A methionine on one strand of the target sits amid the site this nanobody covers, with CDR and framework side chains gathered around it. The target is an SH3b domain-containing protein from Streptomyces. All structures and binding effects here come from computer prediction, and none is measured.

Target sequence: MRASAVRRLSTLAVGVGLTLSATIIATTPASAGSITCEMSGGELYVTAGSAPVRTKYYETGRVVDTVHRADRLNFTQWCKNSKGHLWYWVDKTYGVKDGWIYSGNVARI

Starting nanobody: QLQLVESGGGLVQAGGSMRLSCAASRNIVLDIMGWHRQAPGKQRELVAKIRGSSTDYADSVKGRFTISRDNTKNTVYLQMNSLKVEDTAVYYCAAISYAEGAGYWGQGTQVTVSS

Co-folded model of the target and the binder:
């Protein structure tokens, strides 16, 4: 797995008065295959019949657990991998082993 | 594979200070590092994160807690000042590794704040 491509996006925005403030990131275009990750949390429920929980935020990660439709999950991190696919790190709050779950198998709430 | 080991937890009186350490088994310069905590009966929550020189904090700890790291020692710190009973929790060090496409967690260290 290659995780060497880091996209630098910088937006600086200055807004005064009634103008909506937006952060404008002035960037030099990065190489292909950027990865974006954040440590932020929320809750999910499983929408697929079953879904693997994996060691990586890629389908190449080893399966460490399997969850099933309507299971409630707590996440503390997310990553959008180099293929543009969003994954959540789910923790042990509702009894699942820690790992990454693909966003297409879950919904936020 | 990255291993994270927390230390520095224990018992402290309200109003006191404590510093947690997280030793990483390899260079963490390019990783996102963070501290999370979980109190009994509550969900695990982010406390602080550091990416390069950029830091961010949960509102409940702003002004009291400081995350930092020493890349020469592969260590992340959480300085906790003005501790409150509600800061009682197991504190976990976490990493997101871009190189490995994976996340890592320490085993946790207990912090107990007594009134």
């Amino acid at each position: 797995m290659r995780a060497s491509a880091v996209r630098r996006l910088s937006t600086l925005a200055v807004g005064v008065g009634l103008t909506l403030s937006a952060t404008i990131i002035a960037t030099t275009p990065a190489s292909a295959g950027s990865i974006t990750c954040e440590m932020s949390g929320g809750e999910l429920y499983v929408t697929a019949g079953s879904a693997p929980v994996r060691t990586k935020y890629y389908e190449t990660g080893r399966v460490v657990d399997t969850v099933h439709r309507a299971d409630r999950l707590n996440f503390t991190q997310w990553c959008k991998n180099s293929k543009g696919h969003l994954w959540y790190w789910v923790d042990k709050t509702y009894g699942v082993k820690d790992g990454w779950i693909y966003s297409g198998n879950v919904a936020r709430i | 594979q990255l291993q994270l080991v927390e230390s520095g937890g224990g018992l402290v009186q309200a109003g006191g200070s404590m510093r947690l350490s997280c030793a990483a088994s390899r260079n963490i310069v390019l990783d996102i590092m963070g501290w999370h905590r979980q109190a009994p009966g509550k969900q695990r929550e982010l406390v602080a994160k550091i990416r390069g020189s950029s830091t961010d904090y949960a509102d409940s700890v702003k002004g009291r807690f400081t995350i930092s790291r020493d890349n020469t020692k592969n260590t992340v710190y959480l300085q906790m000042n003005s501790l409150k009973v509600e800061d009682t929790a197991v504190y976990y060090c976490a990493a997101i590794s871009y190189a490995e496409g994976a996340g890592y967690w320490g085993q946790g260290t207990q912090v107990t704040v007594s009134s």

Numbering runs sequentially along each chain, with no antibody scheme. The methionine is target M39, met at the start by binder I32, L46, K49 and I96. Each mutant is built on the baseline, the best design so far, and compared with it.

### Mutant 1

E to K at position 100 comes out behind in the prediction and is dropped. This CDR3 glutamate only grazes target K56, and the lysine mutant cannot be placed reliably. Repulsion between the two lysines is a possible cause.

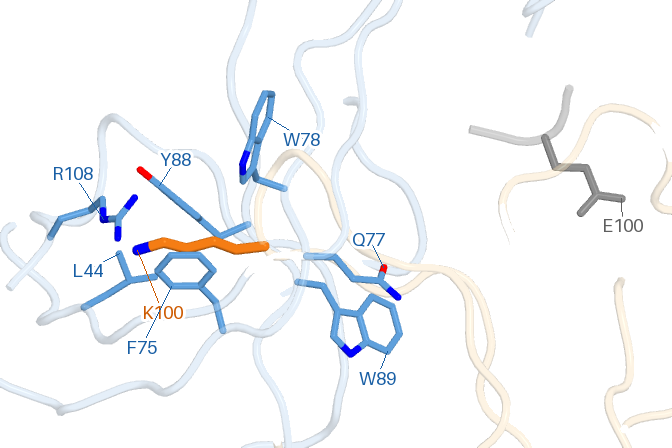
E to K at position 100 is overlaid on the earlier pose, with the old side chain gray, the new one orange, and target residues including Q77, W78 and W89 blue. Only one of the repeated predictions is pictured each time, with dashes for its possible hydrogen bonds; the text follows the consensus of the predictions, so the two can differ.

### Mutant 2

With A to L at position 95 and G to S at position 103, predicted affinity increases greatly, and both CDR3 substitutions enter the baseline. Where glycine brushed target T55, W89 and W100, serine hydrogen-bonds to target Q77 and rests against both tryptophans. Position 95 still only skims target M39. The serine looks the likelier contributor, though the pose also shifts and this pair cannot settle the credit.

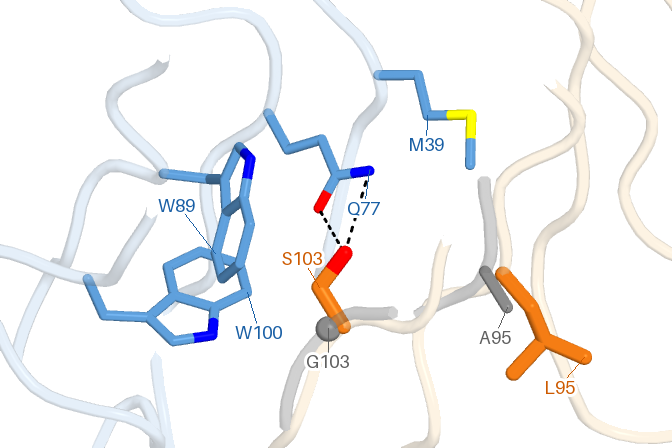
G to S at position 103 and A to L at position 95 appear with target M39, Q77, W89 and W100.

### Mutant 3

R to E at position 51 is predicted to strengthen binding and is kept. The CDR2 arginine formed a salt bridge with target E38 and a hydrogen bond to the target C37 backbone, while glutamate finds no lasting partner. Binder W105 gains contact with target T76, but the contacts don't really explain the improvement.

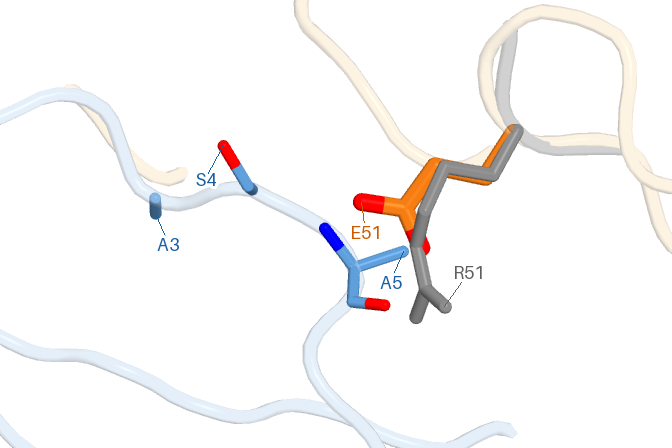
R to E at position 51 appears with target A3, S4 and A5, the old binder overlaid on the new pose.

### Mutant 4

K to A at position 49 with E to W at position 100 comes out far behind in the prediction. Alanine cannot reproduce the CDR2 lysine's salt bridge to target E38 and offers less surface to M39, while tryptophan adds bulk near target K56. Either could explain why no dependable complex emerges.

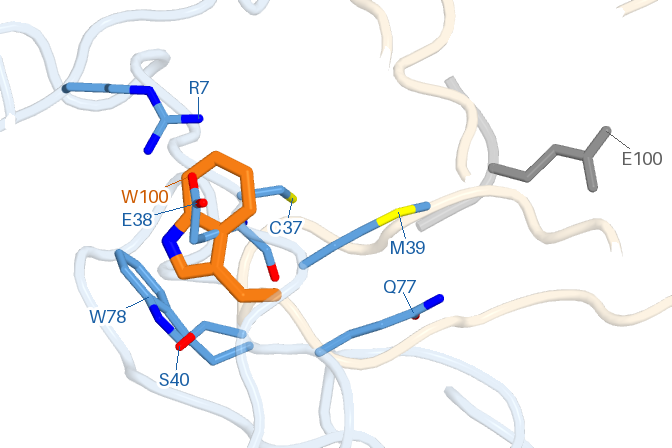
E to W at position 100 is overlaid on the earlier pose, with target residues including C37, E38 and M39.

### Mutant 5

Predicted affinity decreases sharply with S to T at both positions 97 and 103. Binder S97 lightly touched target Y57, and S103 sat against target Q77, W89 and W100. The mutant's placement is uncertain, perhaps because an added methyl group crowds one of these spots.

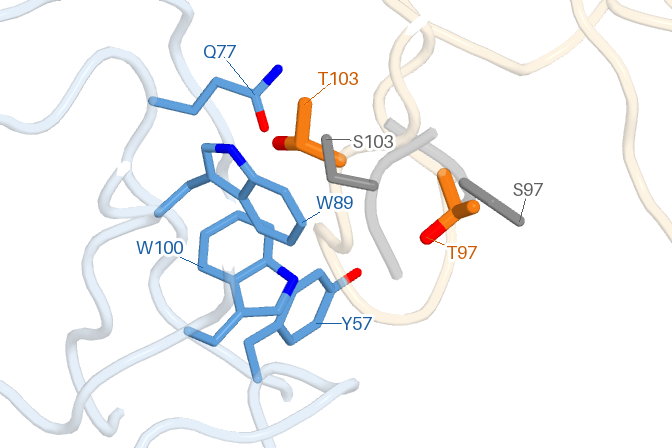
S to T at positions 97 and 103 is overlaid on the earlier pose beside target Y57, Q77, W89 and W100.

### Mutant 6

L to F at position 30 comes out about level in the prediction, so the baseline keeps leucine. Neither side chain at this CDR1 position holds a consistent target contact, which probably accounts for the indifference.

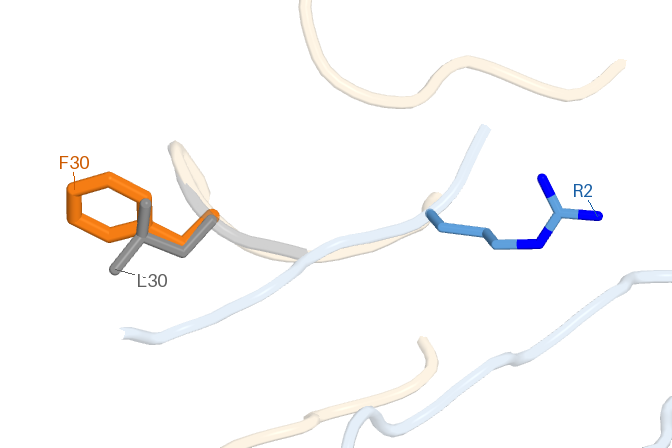
L to F at position 30 appears with target R2.

### Mutant 7

Y to E at position 98 plus S to T at position 103 is predicted to weaken binding greatly. The tyrosine lay against target I35 and C37, a nonpolar patch that should suit a carboxylate poorly. No reliable pose results, but threonine 103 also featured in mutant 5 and could share the blame.

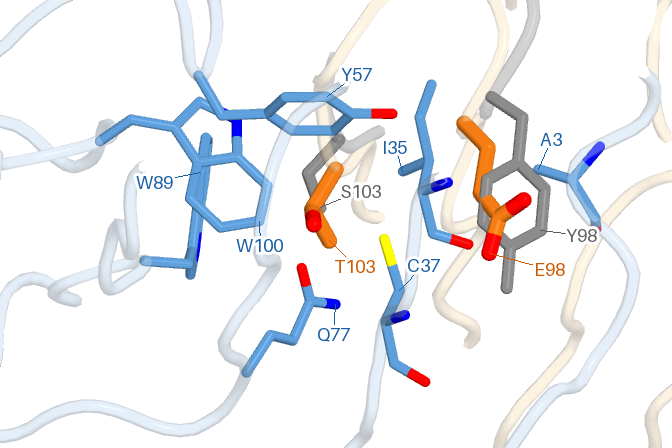
Y to E at position 98 and S to T at position 103 are overlaid on the earlier pose, with target residues including I35, C37 and Q77.

### Mutant 8

I to M at position 96 and S to I at position 97 together come out far behind in the prediction. Binder I96 nestled among target C37, M39, Q77 and C79, with S97 at the edge of target Y57. The new arrangement is unresolved: flexible methionine may fit less snugly, or isoleucine may crowd the loop.

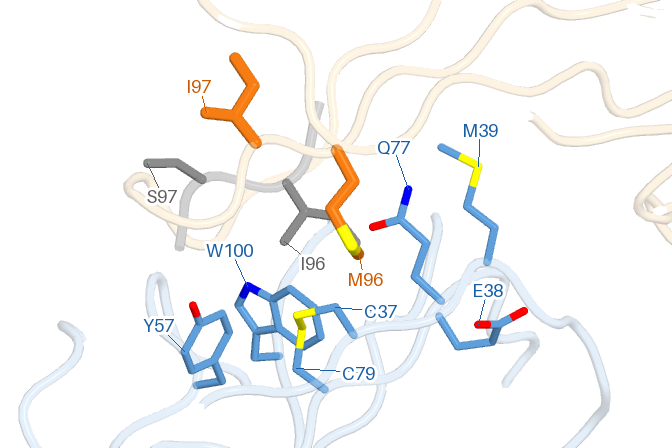
I to M at position 96 and S to I at position 97 appear with target residues including C37, M39, Y57 and Q77.

### Mutant 9

L to V at position 95 with G to Y at position 101 comes out ahead in the prediction and becomes the baseline. Tyrosine retains glycine's backbone hydrogen bond with target Y57 and adds side-chain contact with target I35, K56, Y57 and Y58. Valine, like leucine, hardly reaches target M39.

Elsewhere, the backbones of binder R44 and S97 gain hydrogen bonds to target N74 and Y57 respectively, while binder W105 leaves target T76. Burying the ring may help, but neither substitution is tested alone.

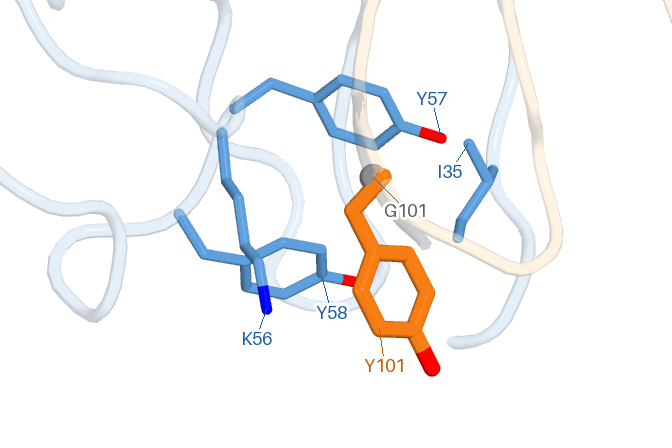
G to Y at position 101 appears with target I35, K56, Y57 and Y58.

### Mutant 10

With G to R at position 34 and Y to F at position 101, predicted affinity decreases steeply. Binder G34 lay just within reach of target M39, where a long, charged arginine may not fit. Phenylalanine removes only the hydroxyl from the ring beside target Y57 and seems milder, though without a trustworthy structure that remains an inference.

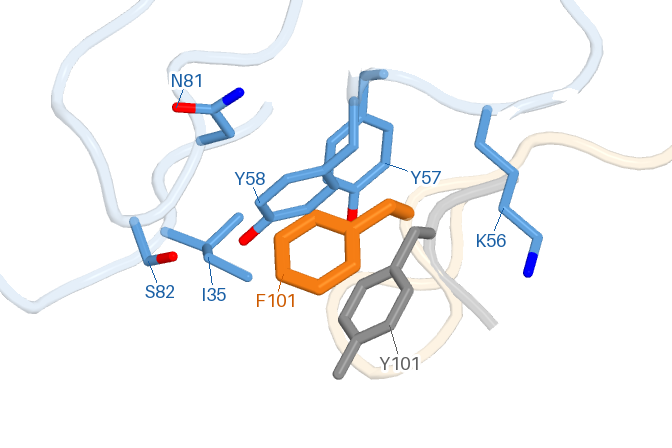
Y to F at position 101 is overlaid on the earlier pose, with target residues including I35, K56, Y57 and Y58.

### Mutant 11

I to L at position 32 and Y to D at position 101 leave predicted affinity essentially unchanged, and neither is kept. Leucine still meets target C37 and M39 and adds E38. Aspartate loses target I35 but stays against K56, Y57 and Y58, preserving the backbone bond to Y57 and adding another hydrogen bond to it. Gains and losses, here and elsewhere in the interface, may cancel.

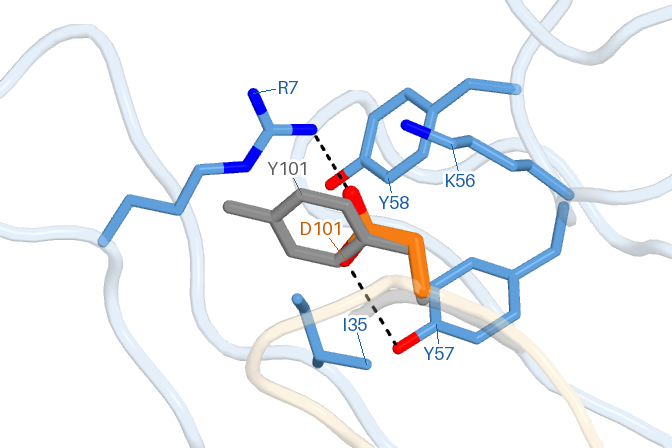
Y to D at position 101 appears with target R7, I35, K56, Y57 and Y58.

### Mutant 12

I to Y at position 96 with E to D at position 100 is predicted to weaken binding severely. Isoleucine fitted against target C37, M39 and Q77, where tyrosine may be too large. Aspartate shortens a side chain that scarcely reached target K56. With no credible pose, the cause stays open.

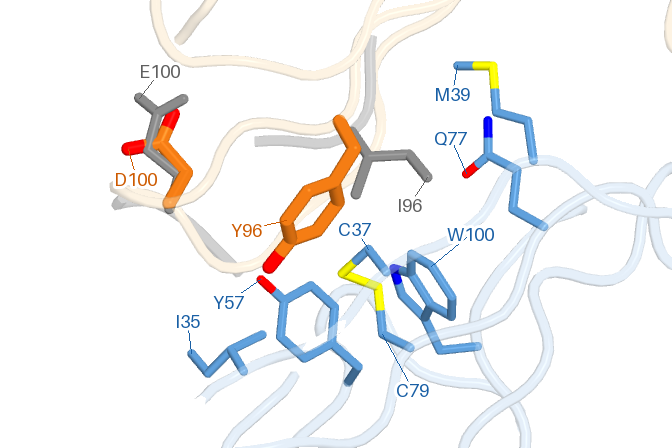
I to Y at position 96 and E to D at position 100 are overlaid on the earlier pose, with target residues including C37, M39, Y57 and Q77.

### Mutant 13

M to V at position 33 plus A to L at position 94 comes out far behind in the prediction. Position 33 remains marginal to target M39, while leucine presses on target M39 and Q77, which alanine only brushed. However, binder H36, Q38 and Q43 lose their respective contacts with target T76, T93 and N74. The added bulk may lever the framework away.

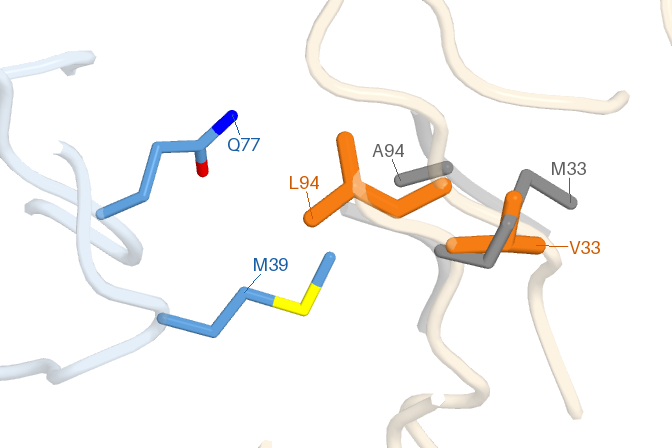
A to L at position 94 and M to V at position 33 appear with target M39 and Q77.

### Mutant 14

Predicted affinity decreases with S to G at position 103, so serine stays. Glycine loses the hydrogen bond to target Q77 and most of the contact with target W89 and W100, and framework contacts with target T76, T93 and E43 also go. This lone reversal shows that the serine itself contributes to the prediction.

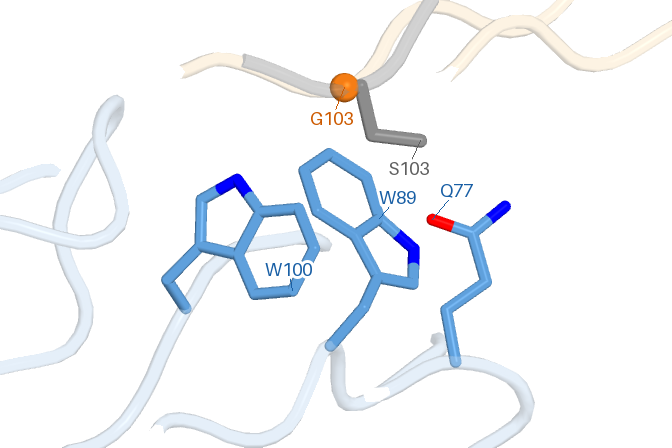
S to G at position 103 appears with target Q77, W89 and W100.

### Mutant 15

V to F at position 95 with Y to F at position 98 comes out behind in the prediction. Binder F98 still covers target I35 and C37, but F95 gives up valine's faint contact with target M39. Binder W105 gains target T76 and Q77, while binder H36, Q38 and Q43 each shed contact, suggesting a less favorable seating of the framework.

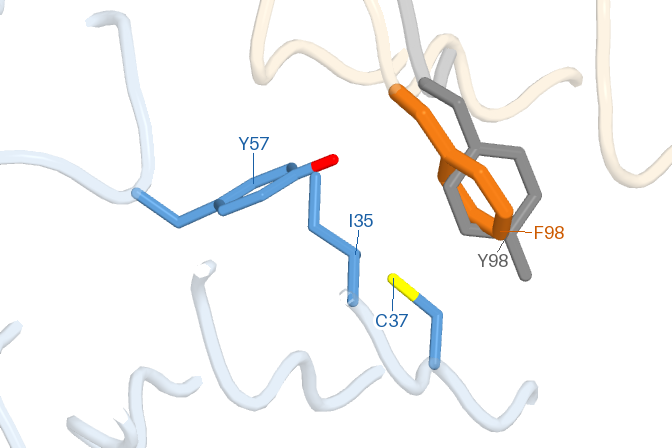
Y to F at position 98 appears with target I35, C37 and Y57.

### Mutant 16

A to Y at position 102 and S to D at position 103 are together predicted to weaken binding greatly. Alanine skirted target T55, Y57 and W100, possibly leaving little room for a ring. Aspartate would put a charge where serine met target Q77 and the tryptophans. Either might explain the lack of a settled pose.

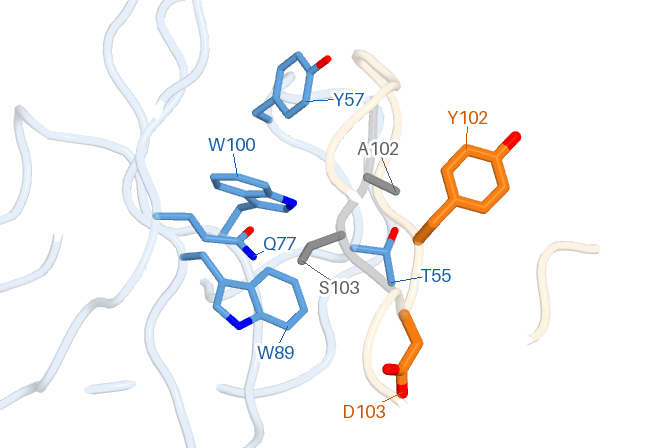
A to Y at position 102 and S to D at position 103 are overlaid on the earlier pose beside target T55, Y57, Q77, W89 and W100.

### Mutant 17

With I to L at both positions 32 and 96, predicted affinity decreases. Binder L32 trades target C37 for E38, and binder L96 leaves target M39 for C79 and W100. Binder S97 also loses its backbone hydrogen bond to target Y57. Since side-chain size is unchanged, branching seems to matter.

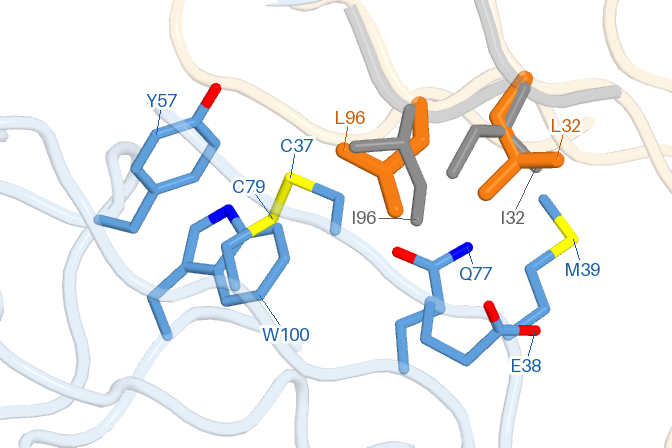
I to L at positions 32 and 96 appears with target residues including C37, E38, M39, C79 and W100.

### What the predictions favor

The best design is mutant 9, which comes out far ahead of the start in the prediction and has a confidently modelled interface. It differs from the start by carrying E51, V95, Y101 and S103.

Its sequence: QLQLVESGGGLVQAGGSMRLSCAASRNIVLDIMGWHRQAPGKQRELVAKIEGSSTDYADSVKGRFTISRDNTKNTVYLQMNSLKVEDTAVYYCAVISYAEYASYWGQGTQVTVSS

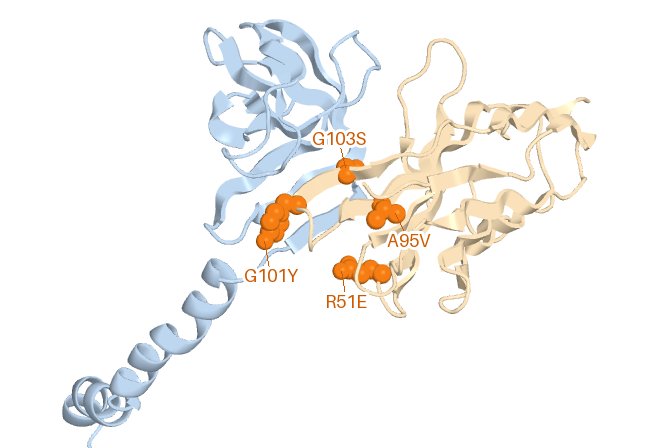
The whole final complex shows the target in pale blue, the binder in pale orange, and side chains that differ from the start as orange spheres.

The predictions favor nonpolar cover for target I35, C37 and M39, supplied by binder I32, I96 and an aromatic ring at 98. Every mutant replacing I96 falls behind, although each carries a second substitution. At binder position 103 they favor serine, a small hydrogen-bonding partner for target Q77 that fits beside W89 and W100.

Binder position 101 pairs its backbone with target Y57 and carries tyrosine in the best design, though aspartate alongside L32 does about as well. In CDR2, glutamate is preferred to arginine at 51, while K49 supplies the salt bridge to target E38. Binder framework residues H36, Q38, Q43 and R44 extend the interface over target E43, N74, T76 and T93.

On this evidence, avoid lysine at binder position 100 and glycine at 103. The paired substitutions also argue, less firmly, against threonine or aspartate at 103, a charge at 98, removing K49, and bulky side chains at 34, 94 or 102.